# Substitutions at the interface between a helical minibinder and EnvC

The target was the murein hydrolase activator EnvC from Acetobacteraceae, possibly a single domain of it: MAGRVVSQFGADGTTGQTWSTPPGARVVSPCSGQVAFADTFRSYGLLLIMDCGDGYHVVLSGLDRLDAGVGQKVSAGEAVGQMGRPSSGRPSLYVELRRRGRAVDPRPWLAGNGRTG

The starting design was a minibinder of 71 residues: SSESVKTLAEILKELGLRAAAILGNEEADKEILADFKKASDKYNKAVGDPEAKRALEKIYEELKEELKKLE

Predicted complex (target, then binder):
């Protein structure tokens, strides 16, 4: 994923990370797994949830386009969507890792095991 | 699997409650519930698991109850 973390897990009580990405950046799956949710969801905009196995789910929000649908199996690094091109500034991608439904720090998982499948 | 769908539904419920706490009105609550139901219907159509369907329906009712507490 091209981009820079601008809000870290745990900052100001947050349960995920916010990434500033280039306009139009491809969003890739952080794991080999199956798409569990892919649609709009209120103030989150386009929301994608991956079932990564072993009780892990990854929540991605802020996409401009979804390229994968519910039930689709995807490999780690496979493109699943695209960020928008806002009229000013850079788009933001929100990332939240859940283990057995509870938000956890994604950094160890992304560094070591996010692409197991 | 039924556990994975149950976990997904709990995640969506928490995200919905988070949004409701920010927006804070009855109209937004109804739209959150509608979005959850739309997502559930899409999941059931794609996967077709009766146990998953029952789990999603249960968590939908929990979300509805929790939203009433925020009002």
């Amino acid at each position: 994923m091209a981009g820079r973390v601008v809000s870290q897990f745990g900052a100001d009580g947050t349960t995920g990370q916010t990434w500033s990405t280039p306009p139009g950046a491809r969003v890739v799956s952080p794991c080999s797994g199956q798409v569990a949710f892919a649609d709009t969801f209120r103030s989150y905009g386009l929301l994608l949830i991956m079932d990564c196995g072993d009780g892990y789910h990854v929540v991605l929000s802020g996409l401009d386009r979804l390229d994968a649908g519910v039930g689709q199996k995807v490999s780690a690094g496979e493109a699943v969507g695209q960020m928008g091109r806002p009229s000013s500034g850079r788009p933001s991608l929100y990332v939240e890792l859940r283990r057995r439904g509870r938000a956890v720090d994604p950094r160890p998982w992304l560094a070591g095991n996010g692409r197991t499948g | 699997s039924s556990e994975s769908v149950k976990t997904l539904a709990e995640i969506l419920k928490e995200l919905g409650l988070r949004a409701a706490a920010i927006l804070g009105n009855e109209e937004a609550d109804k739209e959150i519930l509608a979005d959850f139901k739309k997502a559930s219907d899409k999941y059931n159509k794609a996967v077709g698991d009766p146990e998953a369907k029952r789990a999603l329906e249960k968590i939908y009712e929990e979300l509805k109850e929790e939203l009433k507490k925020l009002e």

The site lay on the target's β-strands and adjoining loops. Its hydrophobic surface, formed by Ala36, Phe37, Phe41, Tyr44, Leu47, Ile49 and Val70, was accompanied by the charged residues Asp39, Arg42, Asp51, Glu96, Arg98 and Arg100. The binder's first helix presented Leu8, Ile11, Leu12 and Leu15 to the site, while its second helix ran along the target segment from Phe37 to Arg42. All structures and binding effects described here were computed, and none was measured.

## 1. Glu31→Leu/Lys38→Arg

Glu31→Leu/Lys38→Arg, in the binder's second helix, was predicted to improve binding over the starting design. Arg38 kept the lysine's salt bridge to target Asp39 and added hydrogen bonds to target Thr40, including its backbone, as the multiple donors of a guanidinium group allow. Leu31 still lay against target Arg42, whose salt bridge passed from binder Glu31 to binder Asp35. Neither substitution was tested alone, and both were carried forward.

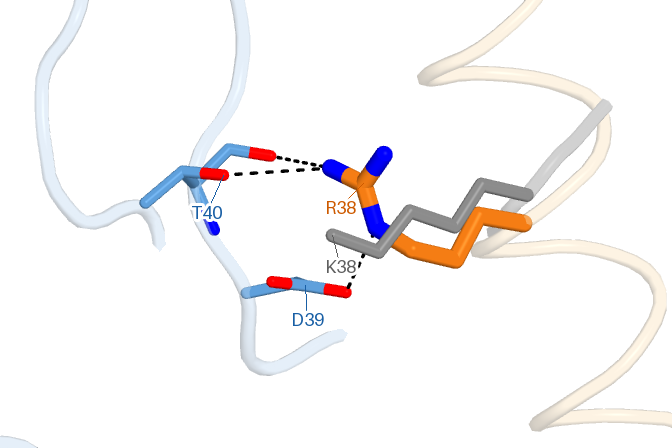
Lys38→Arg beside target Asp39 and Thr40, with the old side chain in gray, the new one in orange and target residues in blue. Dashes in these pictures mark polar contacts in a single prediction; the text follows the consensus of the predictions, so the two can differ.

## 2. Leu8→Met

Leu8→Met, in the first helix, left predicted affinity about level with the best design so far. The flexible methionine retained contact with target Ala36 and Ile49 and also reached Phe37, while binder Leu12 replaced Leu15 against target Phe41. One hydrophobic side chain apparently served as well as the other, and leucine stayed.

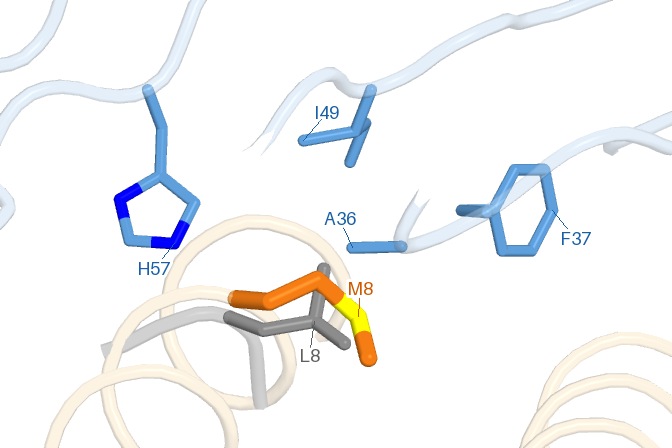
Leu8→Met among target Ala36, Phe37, Ile49 and His57.

## 3. Ala39→Tyr

Ala39→Tyr made no appreciable difference to predicted binding and was not kept. Like alanine, the tyrosine on the second helix rested against target Phe37. Binder Leu8 and Leu12 gained contacts with the target's phenylalanines, but other packing was lost, including that of binder Tyr43 on target Val70. These changes may have offset one another.

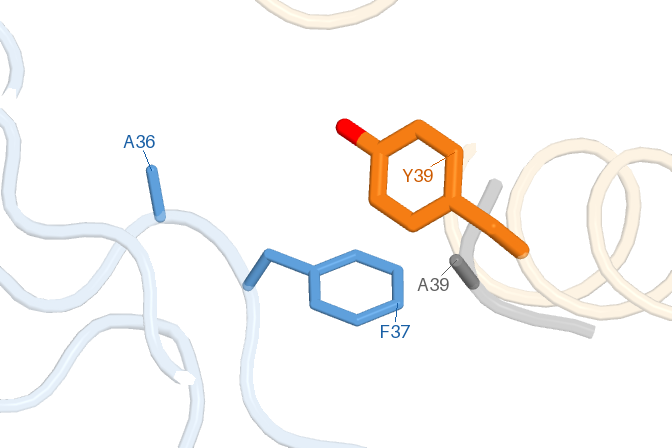
Ala39→Tyr next to target Ala36 and Phe37.

## 4. Thr7→Gln/Leu12→Trp

The first-helix mutant Thr7→Gln/Leu12→Trp came out behind in the prediction. Gln7 kept contact with target Arg100 but not His57, and Trp12 stayed on target Phe37 while exchanging Ile49 for Phe41. Binder Tyr43 also left target Val70. The bulky indole may have fitted less well than leucine, although its effect could not be separated from that of the glutamine.

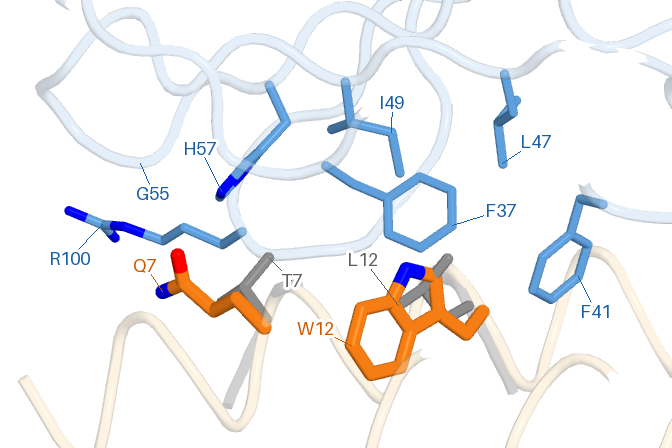
Thr7→Gln/Leu12→Trp with target Phe37, Phe41, Ile49, His57 and Arg100.

## 5. Ser4→Tyr/Ala19→Leu

With Ser4→Tyr/Ala19→Leu, predicted affinity was much lower. At opposite ends of the first helix, Ser4 had formed a hydrogen bond to target Asp51, and Ala19 had only grazed target Arg42, Ser43 and Tyr44. The mutant could not be placed reliably on the target, so its contacts were unknown. One or both positions may have lacked room for the larger residue.

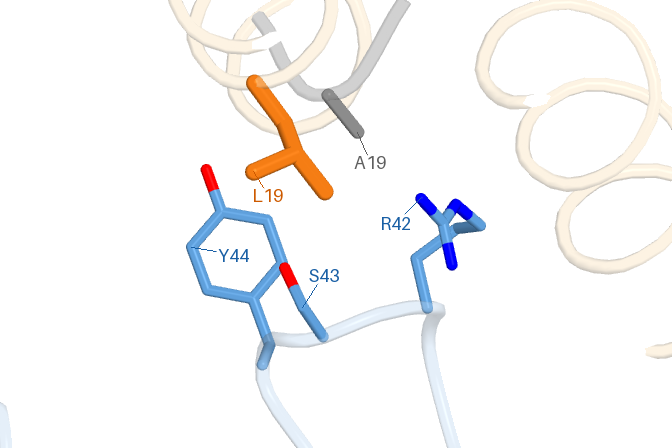
Ala19→Leu near target Arg42, Ser43 and Tyr44.

## 6. Ile11→Pro/Lys42→Met

Ile11→Pro/Lys42→Met was predicted to impair binding severely, and no dependable arrangement of the complex emerged. Binder Ile11 had packed against target His57 and Arg98, while binder Lys42 had paired with target Asp39. Proline lacks the amide hydrogen needed within a helix, and methionine cannot form a salt bridge, so either could have contributed.

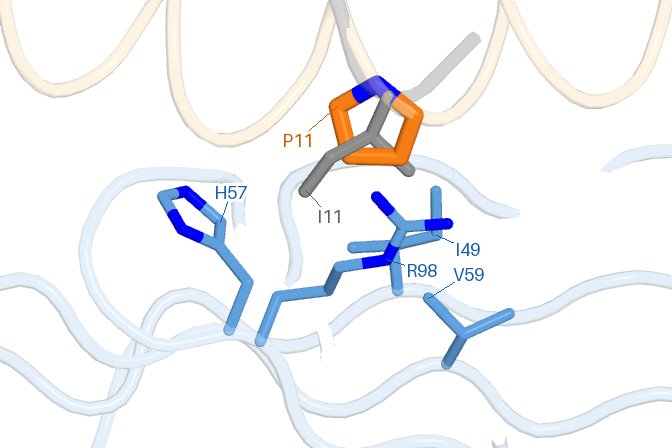
Ile11→Pro, superimposed on the earlier design's pose, with target Ile49, His57, Val59 and Arg98.

## 7. Thr7→Asp/Leu31→Glu

Thr7→Asp/Leu31→Glu roughly tied with the best design so far in the prediction and was set aside. Binder Asp7 touched target Arg100 but no longer His57. The restored Glu31 recovered its salt bridge to target Arg42 as binder Asp35 lost its own. This suggested that the two carboxylates were alternative partners for the same arginine.

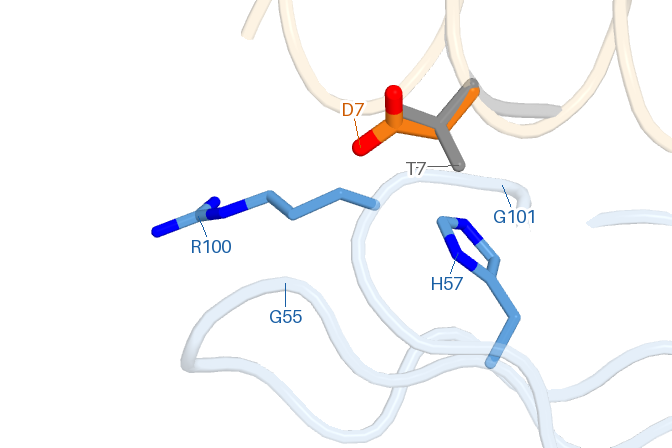
Thr7→Asp beside target Gly55, His57, Arg100 and Gly101.

## 8. Glu14→Lys/Ala19→Arg

Predicted affinity was lower for Glu14→Lys/Ala19→Arg, both in the first helix. The charge reversal replaced a salt bridge to target Arg98 with a nearby like charge, although Lys14 found partners in target Thr15 and Glu96. Arg19 formed a hydrogen bond to the backbone of target Ser43. The binder also shifted, its Ser4 leaving target Asp51 for His57. The new polar contacts seemingly did not compensate for the repulsion or the displacement.

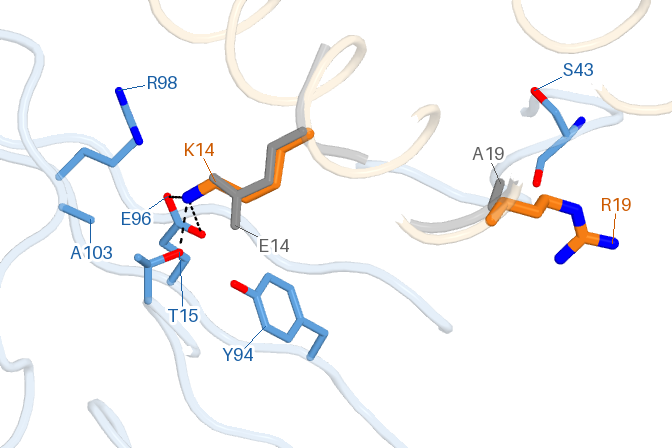
Glu14→Lys/Ala19→Arg, with the old binder superimposed on the new pose, near target Thr15, Ser43, Glu96 and Arg98.

## 9. Leu15→Ile/Ala46→Ser

Leu15→Ile/Ala46→Ser fell far behind in the prediction. Binder Leu15 had both packed against target Tyr44 and made a backbone hydrogen bond to it. The β-branched isoleucine lost these interactions, keeping target Phe41 and reaching Leu47. In the second helix, the more polar Ser46 gave up alanine's contact with target Val70, which also parted from binder Tyr43. Disturbed packing on either helix could have accounted for the decline.

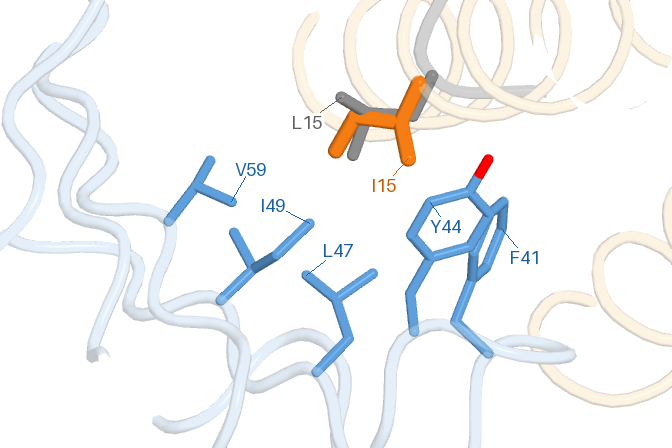
Leu15→Ile among target Phe41, Tyr44, Leu47, Ile49 and Val59.

## 10. Ala39→Gly

Ala39→Gly was predicted to improve binding greatly, and the mutant became the best design so far. The alanine methyl group had rested on target Phe37, which glycine scarcely reached, and binder Leu12 took over from Leu15 against target Phe41. These contacts did not explain so large a gain. Glycine usually destabilizes a helix, but here the absence of a side chain may have let the second helix settle more comfortably over the aromatic ring.

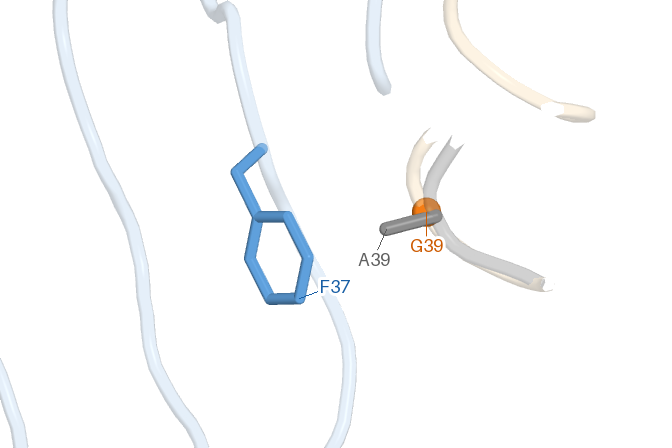
Ala39→Gly opposite target Phe37.

## 11. Gly39→Ala/Glu62→Lys

Gly39→Ala/Glu62→Lys gave a much lower predicted affinity than the best design so far. The restored methyl group again met target Phe37, and binder Leu15 lost contact with target Leu47. Position 62, in the third helix, had no persistent target contact with either residue. Because the preceding mutant had isolated the difference between alanine and glycine, position 39 was the likelier cause.

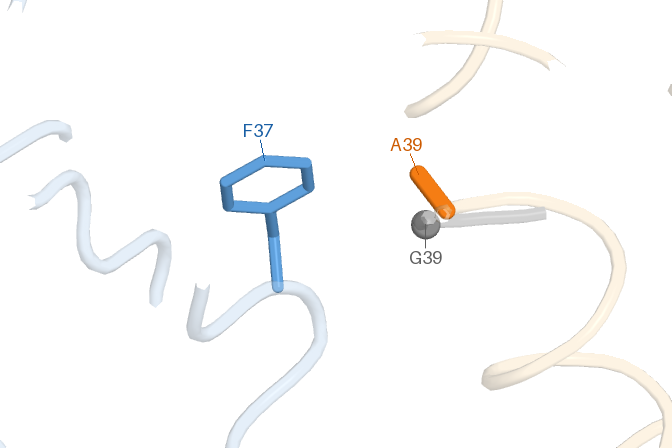
Gly39→Ala opposite target Phe37.

## 12. Gly39→Asn

The single substitution Gly39→Asn was predicted to impair binding sharply. Asparagine lay against target Phe37 and formed a hydrogen bond to the backbone of target Ala36. However, hydrogen bonds were lost from binder Arg18 to target Thr15 and from binder Arg38 to the backbone of target Thr40. Given that tyrosine had merely matched alanine, the penalty at this position appeared to come from having a side chain at all.

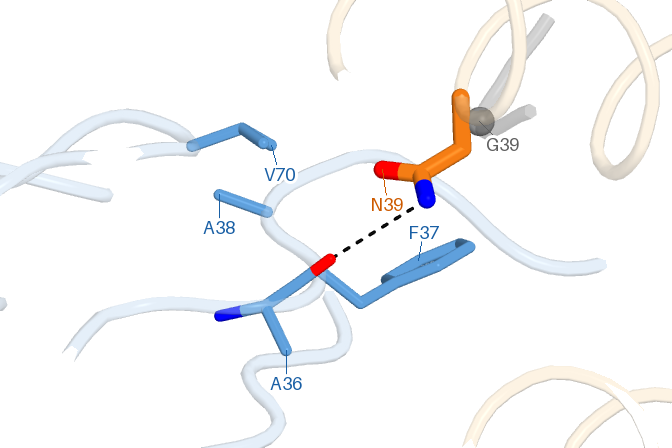
Gly39→Asn with target Ala36, Phe37, Ala38 and Val70.

## 13. Thr7→Asp/Glu71→Arg

Thr7→Asp/Glu71→Arg came out ahead in the prediction, and both substitutions were carried forward. Binder Asp7 again retained target Arg100 and lost His57, while the binder's C-terminal residue made no lasting target contact before or after. The contacts thus offered no clear explanation. A carboxylate near target Arg100 might be favorable, but no salt bridge was seen, and Asp7 had brought no gain when paired with Leu31→Glu.

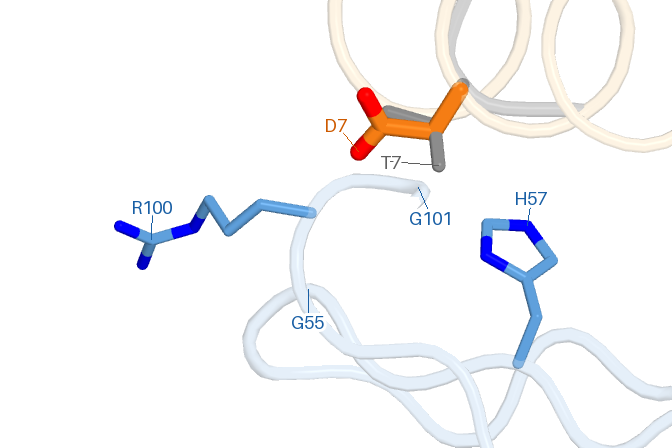
Thr7→Asp with target Gly55, His57, Arg100 and Gly101.

## 14. Ile32→Ala

Predicted affinity dropped steeply with Ile32→Ala, in the second helix. Isoleucine had packed against target Arg42, whereas alanine made no sustained target contact. Binder Asp35 also lost its packing and salt bridge with that arginine, and binder Lys42 left target Val70. Ile32 therefore probably helped to hold the long arginine side chain in place for its other partners.

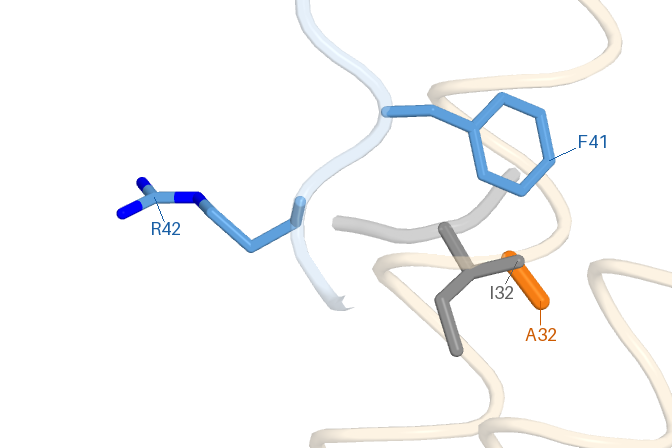
Ile32→Ala near target Phe41 and Arg42.

## 15. Leu31→Pro/Arg38→Tyr

The prediction placed Leu31→Pro/Arg38→Tyr far behind the best design so far. Tyr38 formed a hydrogen bond to target Asp39 but lacked the arginine's salt bridge and its hydrogen bonds to target Thr40. Pro31 made only marginal contact with target Arg42, which lost its salt bridge to binder Asp35. Strain in the second helix and a depleted polar network were both plausible causes.

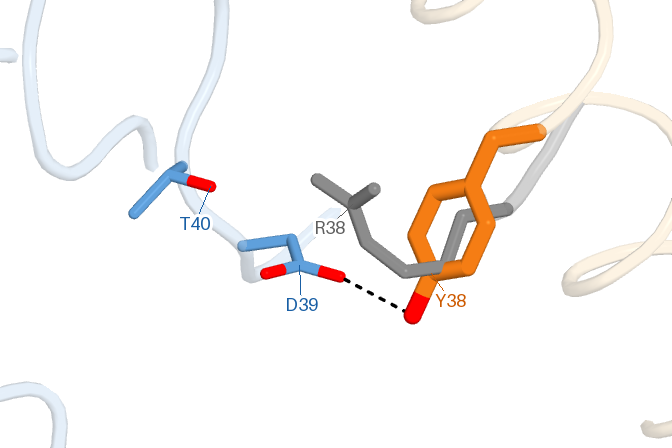
Arg38→Tyr beside target Asp39 and Thr40.

## 16. Ile22→Leu

Ile22→Leu left predicted binding essentially unchanged, and isoleucine was retained. Both isomers, late in the first helix, only brushed target Ser43. Side-chain branching presumably mattered little at so peripheral a position.

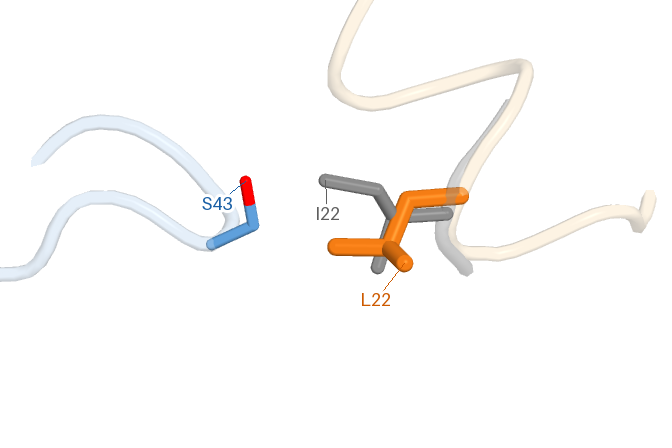
Ile22→Leu near target Ser43.

## 17. Leu8→Phe/Leu56→Phe

For Leu8→Phe/Leu56→Phe, predicted affinity was about the same, and neither substitution was kept. Phe8 added target Phe37 and His57 to the leucine's contacts, but binder Leu12 lost target Ile49 and binder Lys42 lost target Val70. Position 56, in the third helix, made no regular target contact in either form. As with methionine, a wider reach at binder position 8 brought no evident benefit.

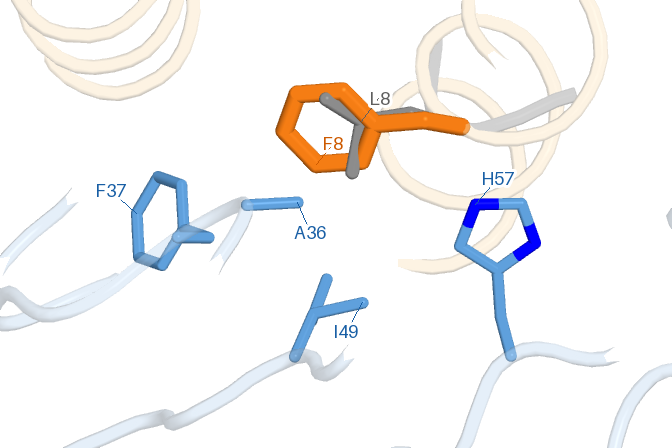
Leu8→Phe among target Ala36, Phe37, Ile49 and His57.

## The best design and the preferences of the site

The best design overall was mutant 13, which carried Thr7→Asp/Glu31→Leu/Lys38→Arg/Ala39→Gly/Glu71→Arg relative to the start. Its predicted affinity was much higher than that of the starting design, and its interface was modelled with confidence.

Its sequence was: SSESVKDLAEILKELGLRAAAILGNEEADKLILADFKRGSDKYNKAVGDPEAKRALEKIYEELKEELKKLR

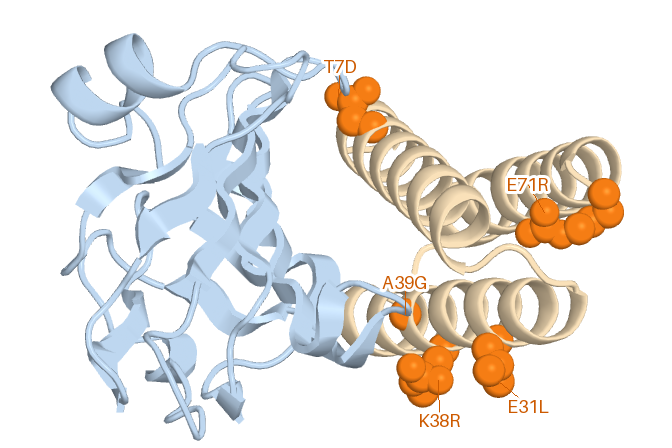
The final complex, with the target in pale blue, the binder in pale orange and the side chains that differ from the start as orange spheres.

On the binder's first helix, the predictions favored an aliphatic face of Leu8, Ile11, Leu12 and Leu15, covering target Ala36, Phe37, Tyr44, Leu47, Ile49 and His57. Position 8 also tolerated methionine or phenylalanine. Polar residues bordered this face, with binder Ser4, Glu14 and Arg18 meeting target Asp51, Arg98 and Glu96, respectively.

On the second helix, the clearest predicted preferences were for glycine at position 39, opposite target Phe37, and for the hydrophobic bulk of Ile32, which engaged target Arg42 together with the acidic binder Asp35. The favored design also set the basic Arg38 and Lys42 against target Asp39, and Tyr43 and Ala46 against target Val70.

The predictions argued most directly against giving binder position 39 a side chain or truncating Ile32. With less certainty, because the substitutions came in pairs, they also disfavored proline in the interface helices, bulkier residues at binder positions 4, 12 and 19, a positive charge at 14, β-branching at 15, a polar residue at 46, and loss of the positive charge at 38 or 42.